# Editing a nanobody against a STAS/SEC14 domain protein

The target is a STAS/SEC14 domain-containing protein from Xanthomonadales.

Target sequence: MLAPTPPDPGLREFHLHGERSLGAAIDAVDTFLRTAVADGVRGVLVDVRGLGGFAPPDLAARAAMVRRFAAICGGRLHLAMLCPPHYLDEERFGVVMARGLGLEGAAFEDEAEARAWLAQSAGTR

Starting nanobody, numbered sequentially rather than by an antibody scheme: QLQLVESGGGLVQAGGSMRLSCAASRNIGNYRGGWHRQAPGKQRELVAKIFGSYIKYADSVKGRFTISRDNTKNTVYLQMNSLKVEDTAVYYCAAKDFPYQITYWGQGTQVTVSS

Backbone model:
């Protein structure tokens, strides 16, 4: 078996699992994004398909989260959110707002499409 | 807005080949390209999709159909070989803008496969 292709150092993934408060989930993503920016990463995949333990945030809370993450990323990162299928319609509003604030974001249910989007949008072509 | 125009459909004998083209009104390189079809009395179904190096086909067409794109011409193609009567349908071009979760559709082109 040949050795796997080395990961692209300009791309990073964060797979958040388990039950936790909404605040703890937001703080974990915040820390991940700050670290990715500090390290000069071009694109990130944030997988929240396994996350639970809180009620879905309302629209105002979503807007606040988007503002917070956009401020951290500053237009320096492409962000692929990998989320359960039923969240995609709800995430459209957040994606529109994020892009208006300069955060290049997209939401996906399919991991292969999320990875292809990051490879094409953040790194090449 | 983005407009998609399909061409290349028509009547073909079973076992024959046909190539569909989908011309976009502007650059769609960052869009997921796709082809769907709808046979009479059935729901629209995915035939093939393409984004960068990622390609997926419906099981019913694997090995017979090939999706491709030419971004310099803003065009997505579907090469259909070894056509069967059950491939008879209206074929629709689709382009999906992942950031906004918007899918744009063409008007459709009829493909009729006669025995």
């Amino acid at each position: 078996m040949l050795a796997p292709t080395p990961p692209d150092p300009g791309l990073r993934e964060f797979h958040l699992h388990g039950e936790r408060s909404l605040g703890a989930a937001i703080d974990a993503v915040d820390t991940f994004l700050r670290t990715a920016v500090a390290d000069g990463v071009r694109g990130v995949l944030v997988d929240v398909r396994g996350l639970g333990g809180f009620a879905p945030p309302d629209l105002a809370a979503r807007a606040a989260m988007v503002r917070r993450f956009a401020a951290i990323c500053g237009g320096r990162l492409h962000l692929a959110m990998l989320c359960p299928p039923h969240y995609l319609d709800e995430e459209r509003f957040g994606v529109v707002m994020a892009r208006g604030l300069g955060l290049e974001g997209a939401a996906f249910e399919d991991e292969a499409e999320a990875r292809a989007w990051l490879a094409q949008s953040a790194g090449t072509r | 807005q983005l407009q998609l125009v399909e061409s290349g459909g028509g009547l073909v004998q079973a076992g024959g080949s046909m190539r569909l083209s989908c011309a976009a009104s502007r650059n769609i390189g960052n869009y997921r390209g796709g082809w769907h079809r709808q046979a009479p009395g059935k729901q629209r179904e995915l035939v093939a999709k393409i984004f960068g190096s990622y390609i997926k086909y419906a099981d019913s067409v694997k090995g017979r159909f090939t999706i491709s794109r030419d971004n310099t011409k803003n065009t997505v193609y579907l090469q259909m070989n070894s056509l069967k009567v059950e491939d008879t349908a209206v074929y629709y071009c689709a382009a999906k803008d992942f950031p906004y979760q918007i899918t744009y559709w063409g008007q459709g082109t009829q493909v009729t496969v006669s025995s």

All structures here, and all gains or losses in binding, are computed rather than measured.

## CDR1, CDR2 and the helix around target Glu113

The first trial changes binder Arg32 to Lys in CDR1, and predicted affinity decreases. Arg32 forms a salt bridge with target Glu113, whereas the Lys variant cannot be placed reliably on the target. Both side chains are positive, so the reach or shape of arginine's guanidinium group may matter beyond its charge. The starting design remains the parent sequence, the best so far and the one on which new edits are made.

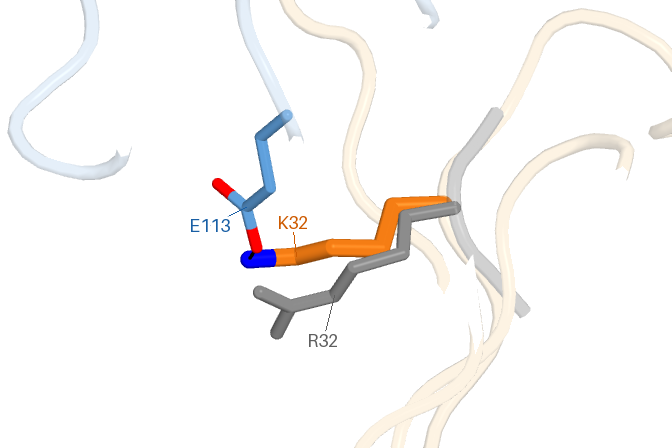
Binder Arg32 to Lys beside target Glu113, with the old side chain gray, the new one orange and the target blue. These views use one predicted model apiece and draw its polar contacts as dashes; only those that persist from model to model count as bonds in the text.

Next come binder Phe51 to Trp in CDR2 and Phe98 to Lys in CDR3, together predicted to be strongly deleterious. In the parent sequence, Phe51 rests against target Ala116, Trp117 and Gln120, and Phe98 against target Phe108, Glu113 and Trp117. The variant has no dependable binding geometry. A larger ring could crowd the helix, and a charge could be costly among aromatic residues, but the two effects cannot be separated.

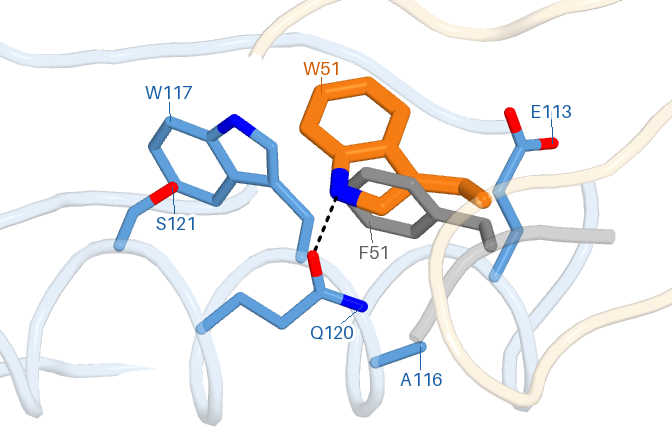
Binder Phe51 to Trp, with target Glu113, Ala116, Trp117 and Gln120.

With Phe51 to Pro, Gly52 to Thr and Ile102 to Val, the binder is predicted to bind far worse. Before the edits, Phe51 covers part of the helix, Gly52 grazes target Gln120, and Ile102 in CDR3 meets target Arg92. Afterwards, the modelled complex is too uncertain to read. Proline and threonine both restrict the backbone more than the residues they replace, so CDR2 may be distorted as well as deprived of a ring.

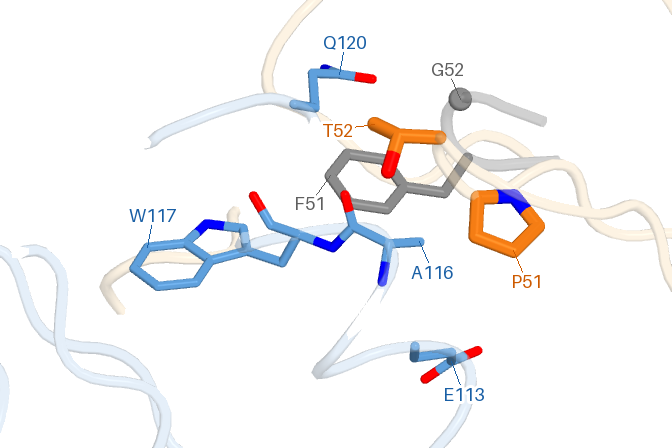
Binder Gly52 to Thr and Phe51 to Pro, overlaid on the parent sequence's pose near target Ala116, Trp117 and Gln120.

The combination of binder Asn30 to Thr, Lys49 to His and Pro99 to Asn is predicted to be neutral. In CDR1, position 30 trades a hydrogen bond to target Gln120 for a glancing contact, and in CDR2, position 49 loses its salt bridge to target Glu113. In CDR3, Asn99 keeps proline's contact with target Arg99 and adds hydrogen bonding to it. The gains and losses may cancel, or each may be small. The parent sequence stays.

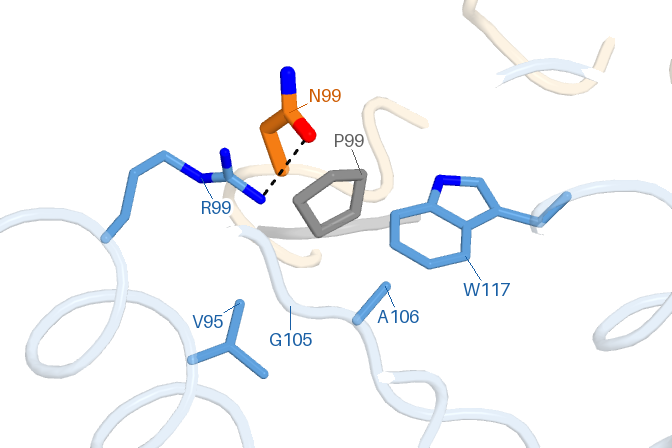
Binder Pro99 to Asn, with target Arg99, Gly105, Ala106 and Trp117.

On its own, binder Asn30 to Pro leaves predicted affinity about the same, and it is not adopted. Proline only brushes target Gln120, to which asparagine makes a hydrogen bond. That bond therefore seems to contribute little, perhaps because water can satisfy the same polar groups.

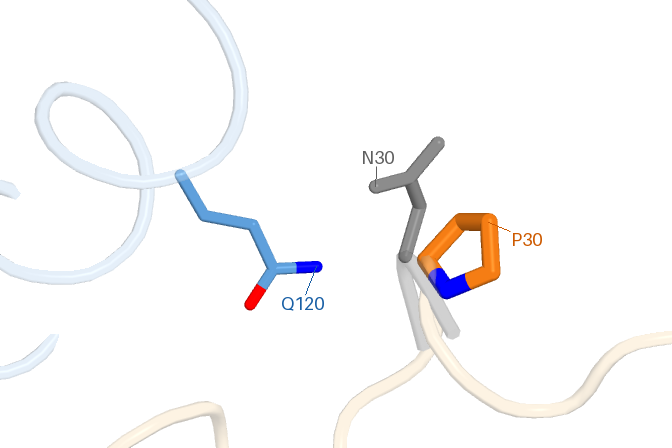
Binder Asn30 to Pro beside target Gln120.

## CDR3, the target strand and their surroundings

Changing binder Tyr54 to Val in CDR2 and Tyr100 to Met in CDR3 is predicted to boost binding greatly. Tyr54 hydrogen-bonds to target Asp110 and lies against Ala112 and Glu113, while the compact valine keeps just the Ala112 contact. Met100 still leans on target Arg99, but replaces tyrosine's hydrogen bond to it with a backbone bond to target Arg92. Binder Pro99 also gains contact with target Trp117.

Removing bulky rings may let the loops settle more comfortably, although neither edit can be credited alone. Both enter the parent sequence.

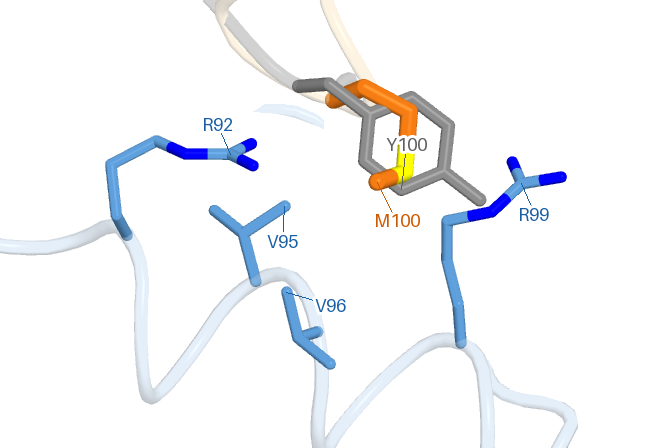
Binder Tyr100 to Met, with target Arg92, Val95, Val96 and Arg99.

Binder Pro99 to Ser is predicted to be beneficial and is carried forward. Proline sits against target Ala106 and Trp117, whereas serine hydrogen-bonds to the backbone of target Gly105. Next door, binder Phe98 gains a backbone-to-backbone hydrogen bond with target Ala107, and binder Val54 now touches target Glu113. Freed from the proline ring, CDR3 may align better with the strand. This apparently outweighs the loss of the binder's Lys49 salt bridge and of Phe98's contact with target Trp117.

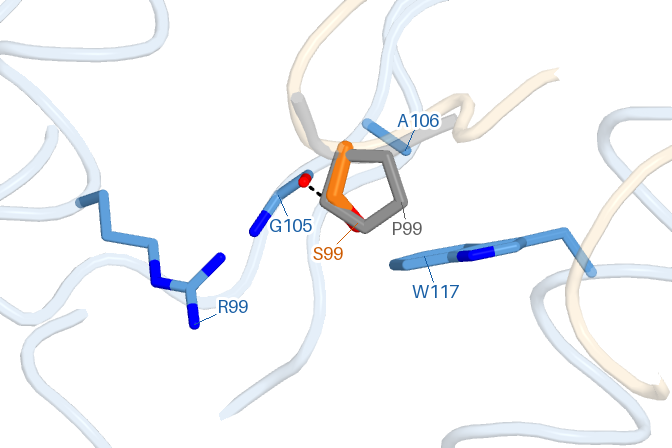
Binder Pro99 to Ser, with target Arg99, Gly105, Ala106 and Trp117.

The next trial combines binder Asn30 to Phe, Arg32 to Gly and Ser99 to Val, and predicted affinity decreases. Phe30 lies against target Gln120 and Ser121 without asparagine's hydrogen bonds, and Gly32 gives up the salt bridge to target Glu113. Val99 touches target Arg99 and Trp117 but has no hydroxyl to offer Gly105. Binder Lys49 and Lys56 gain salt bridges to target Asp110, and Lys49 also to Glu113, yet these do not seem to compensate. The edits are dropped.

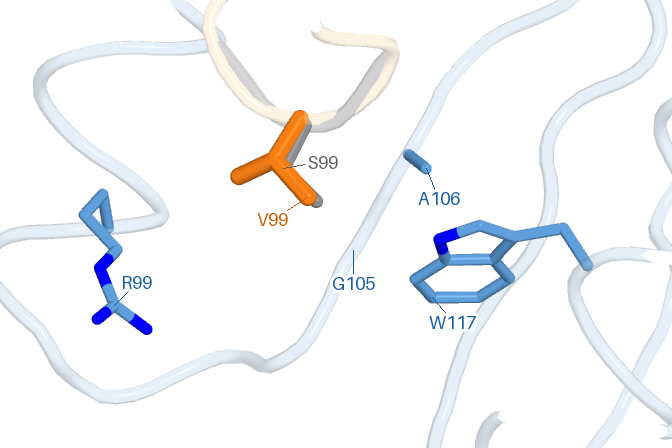
Binder Ser99 to Val, with target Arg99, Gly105, Ala106 and Trp117.

The single edit of binder Phe98 to Tyr is predicted to diminish binding sharply. Tyrosine stays against target Phe108, reaches Trp117 and hydrogen-bonds to Glu113, and the binder's Lys49 salt bridge returns. However, the hydrogen bonds from position 98 to target Ala107, from Ser99 to target Gly105 and from Gly29 to target Gln120 all disappear. Accommodating the added hydroxyl probably draws CDR3 off the strand, so a new bond comes at the cost of more useful ones.

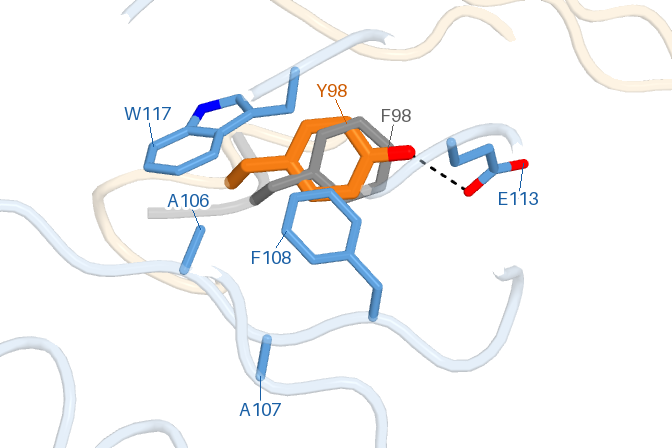
Binder Phe98 to Tyr, with target Ala107, Phe108, Glu113 and Trp117.

With Phe51 to Leu, Asp97 to Asn and Gln101 to Leu, the binder is predicted to bind better. Leu51 preserves the ring's contacts with target Glu113, Ala116 and Trp117, and binder position 97 has no lasting contact in either form. Gln101 touches target Val95 and Ala107 and hydrogen-bonds to the latter's backbone, while leucine nestles among target Gly94, Met97 and Ala107. This largely nonpolar patch plausibly suits leucine, though the trial does not isolate that edit.

Elsewhere in the binder, Lys49 regains its salt bridge and Ser99 meets target Leu103, while Gly29 and Asn30 lose their bonds to target Gln120 and Val54 leaves target Glu113. All three edits join the parent sequence.

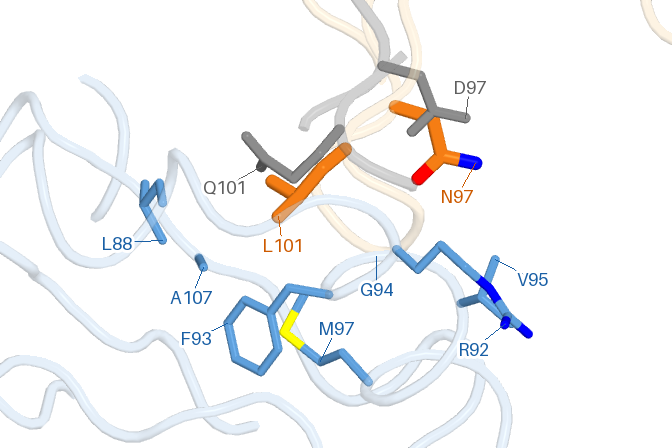
Binder Gln101 to Leu and Asp97 to Asn, with target Gly94, Val95, Met97 and Ala107.

Binder Gly52 to Tyr, Ile55 to Asp and Ser99 to Asp are together predicted to be highly deleterious. In the parent sequence, Gly52 only skims target Gln120, Ile55 has no persistent target partner, and Ser99 engages target Leu103 and Gly105. No trustworthy arrangement emerges for the variant, so contacts cannot identify the cause. One possibility is that a charged aspartate cannot stand in for serine's small hydrogen-bond donor.

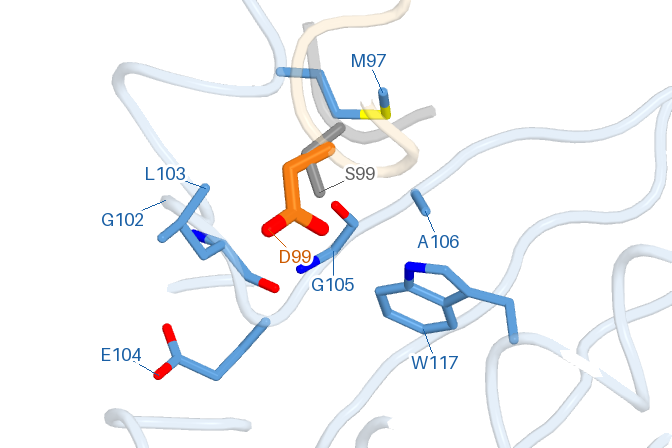
Binder Ser99 to Asp, overlaid on the parent sequence's pose near target Leu103, Glu104 and Gly105.

## Target Glu113 and the patch around target Met97

When binder Arg32 to Ala is paired with Leu101 to Phe, predicted affinity decreases steeply. Alanine has neither the length nor the charge to pair with target Glu113. Phe101 contacts target Leu88 instead of Gly94, Met97 and Ala107, and binder Ser99 parts from target Leu103. The rigid ring may fit leucine's site poorly, but the missing salt bridge could also account for the result.

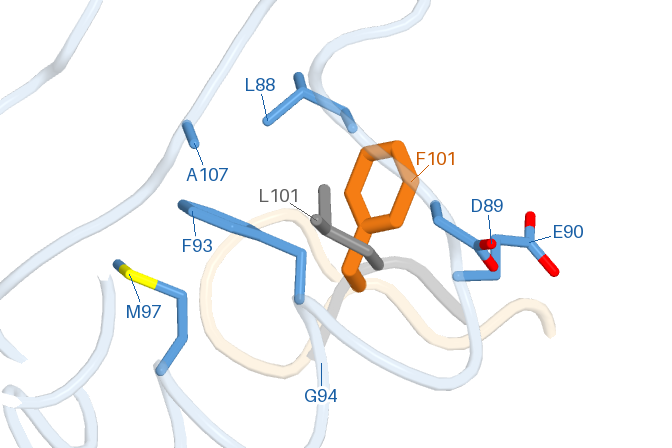
Binder Leu101 to Phe, with target Leu88, Gly94, Met97 and Ala107.

At the same binder positions, Arg32 to Asn and Leu101 to Gln are predicted to diminish binding greatly. Asn32 reaches target Glu113 with a hydrogen bond in place of the salt bridge. Gln101 recovers its bond to the backbone of target Ala107 but lacks leucine's nonpolar contacts, and binder Ser99 again loses target Leu103. Neutral hydrogen bonds seem a poor exchange here, even with binder Asn30 and Phe98 now touching target Trp117.

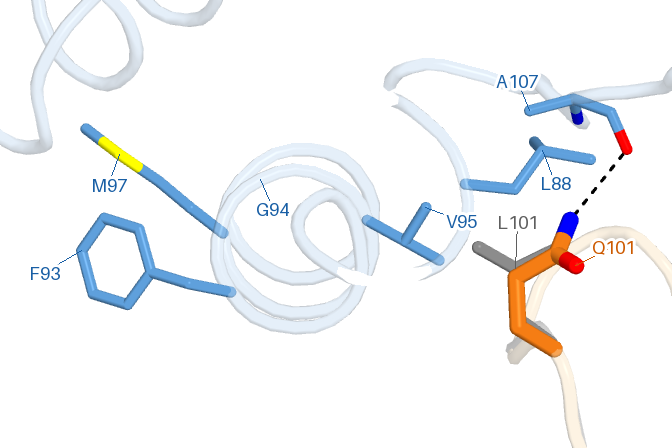
Binder Leu101 to Gln, with target Gly94, Val95, Met97 and Ala107.

A binder carrying Lys49 to Tyr and Leu101 to Asn is predicted to bind much worse. Tyr49 lies against target Glu113 and hydrogen-bonds to it, replacing the salt bridge. The polar Asn101 leaves leucine's patch and only grazes target Arg92. Binder Phe98 loses its backbone bond to target Ala107, and Ser99 its contact with target Leu103, although other contacts form nearby. The replacements of Leu101 all suggest that it helps seat CDR3, but each is accompanied by an edit facing target Glu113.

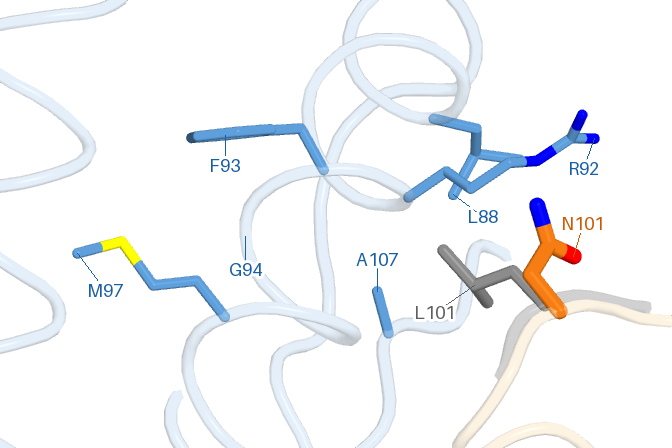
Binder Leu101 to Asn, with target Arg92, Gly94, Met97 and Ala107.

## The surface around target Phe108 and Gly105

Binder Phe98 to Ala is predicted to be strongly deleterious. Alanine keeps both the backbone bond to target Ala107 and a contact with Phe108, while binder Leu101 loses touch with target Met97. These modest differences do not explain so large an effect. A methyl group presumably buries much less surface than a phenyl ring, even when it has the same neighbours.

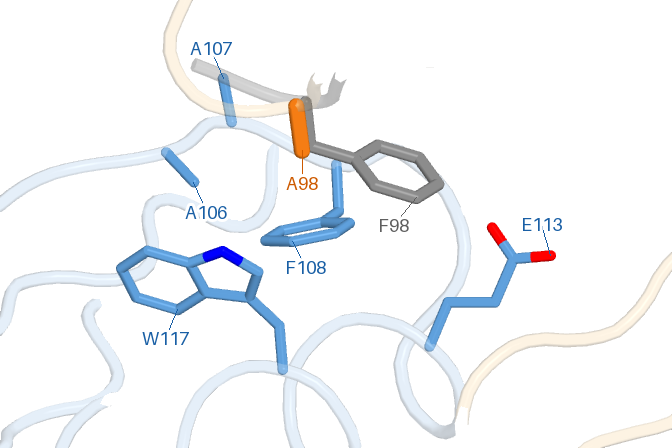
Binder Phe98 to Ala, with target Ala107, Phe108, Glu113 and Trp117.

Together, binder Arg32 to Met and Phe98 to Ile cause a large decrease in predicted affinity. Methionine lies along target Glu113 but cannot form a salt bridge. Ile98 touches target Ala106, Phe108 and Trp117 without the backbone bond to Ala107. The nanobody shifts, picking up some contacts while Ser99 loses both target Leu103 and Gly105. Hydrophobic bulk alone appears insufficient at one or both positions.

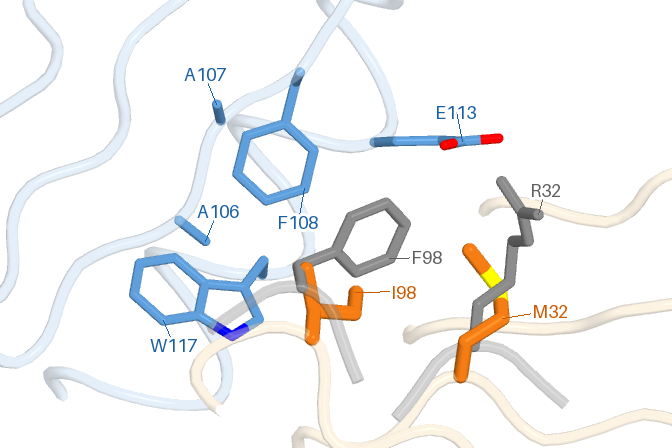
Binder Phe98 to Ile and Arg32 to Met, with target Ala106, Phe108, Glu113 and Trp117.

With Arg32 to Lys, Ser53 to Gln and Ser99 to Gly, the binder is predicted to bind far worse. Lys32 retains the salt bridge to target Glu113, and position 53 in CDR2 has no stable contact before or after. Gly99 loses serine's hold on target Leu103 and Gly105, keeping only faint contacts nearby. The nanobody moves, and although Met100 gains contacts with target Arg92 and Val96, Leu101 leaves target Gly94 and Met97. A looser CDR3 may be responsible, but Lys32 was also predicted to be deleterious alone.

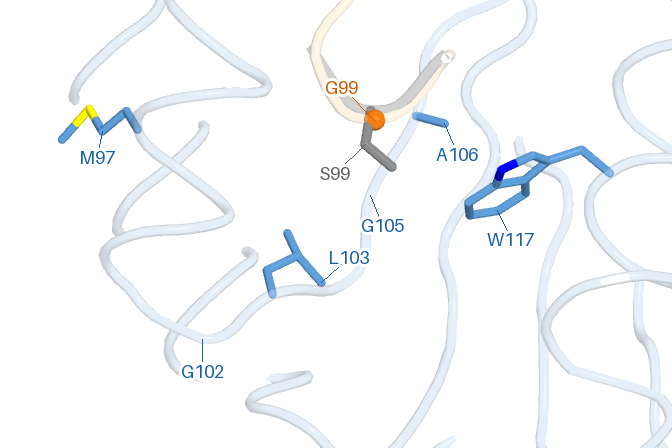
Binder Ser99 to Gly, with target Met97, Leu103, Gly105 and Ala106.

## The whole interface

The best design carries Phe51 to Leu, Tyr54 to Val, Asp97 to Asn, Pro99 to Ser, Tyr100 to Met and Gln101 to Leu. It is predicted to bind far better than the starting nanobody, and its interface is modelled with confidence.

Final sequence: QLQLVESGGGLVQAGGSMRLSCAASRNIGNYRGGWHRQAPGKQRELVAKILGSVIKYADSVKGRFTISRDNTKNTVYLQMNSLKVEDTAVYYCAAKNFSMLITYWGQGTQVTVSS

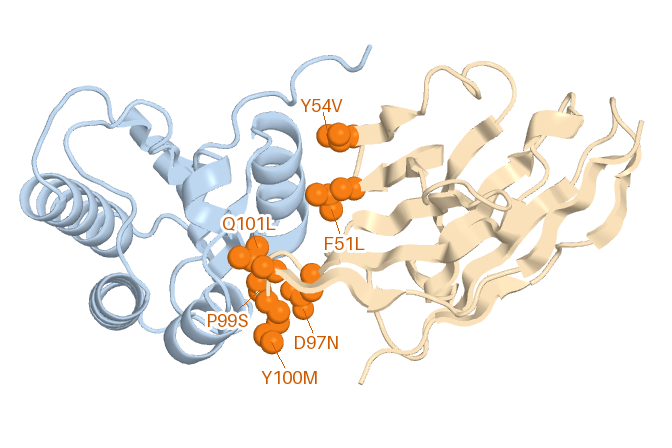
The final complex, with the target pale blue, the binder pale orange and side chains that differ from the start as orange spheres.

The predictions favor a CDR3 that hydrogen-bonds to the target strand and covers the nonpolar surface beside it. The clearest preferences are Phe at binder position 98, with its ring against target Phe108 and its backbone paired with Ala107, and Ser at 99, bonded to target Gly105. Leu at 101 appears to suit target Gly94, Met97 and Ala107, although that evidence comes from combined edits.

Along the target helix, the predictions favor Arg at binder position 32 opposite target Glu113. Binder Lys49 adds a salt bridge that seems less essential, and position 30 tolerates change. Modest aliphatic side chains at binder positions 51 and 54 fit the surface formed by target Ala112, Ala116 and Trp117, though their separate contributions, like those of binder Asn97 and Met100, are unresolved.

The changes to avoid, by these predictions, are replacing Arg32, shrinking or hydroxylating Phe98, and probably placing polar or aromatic residues at 101. Extra hydrogen bonds or salt bridges elsewhere do not appear to make up for loosening CDR3 from the strand.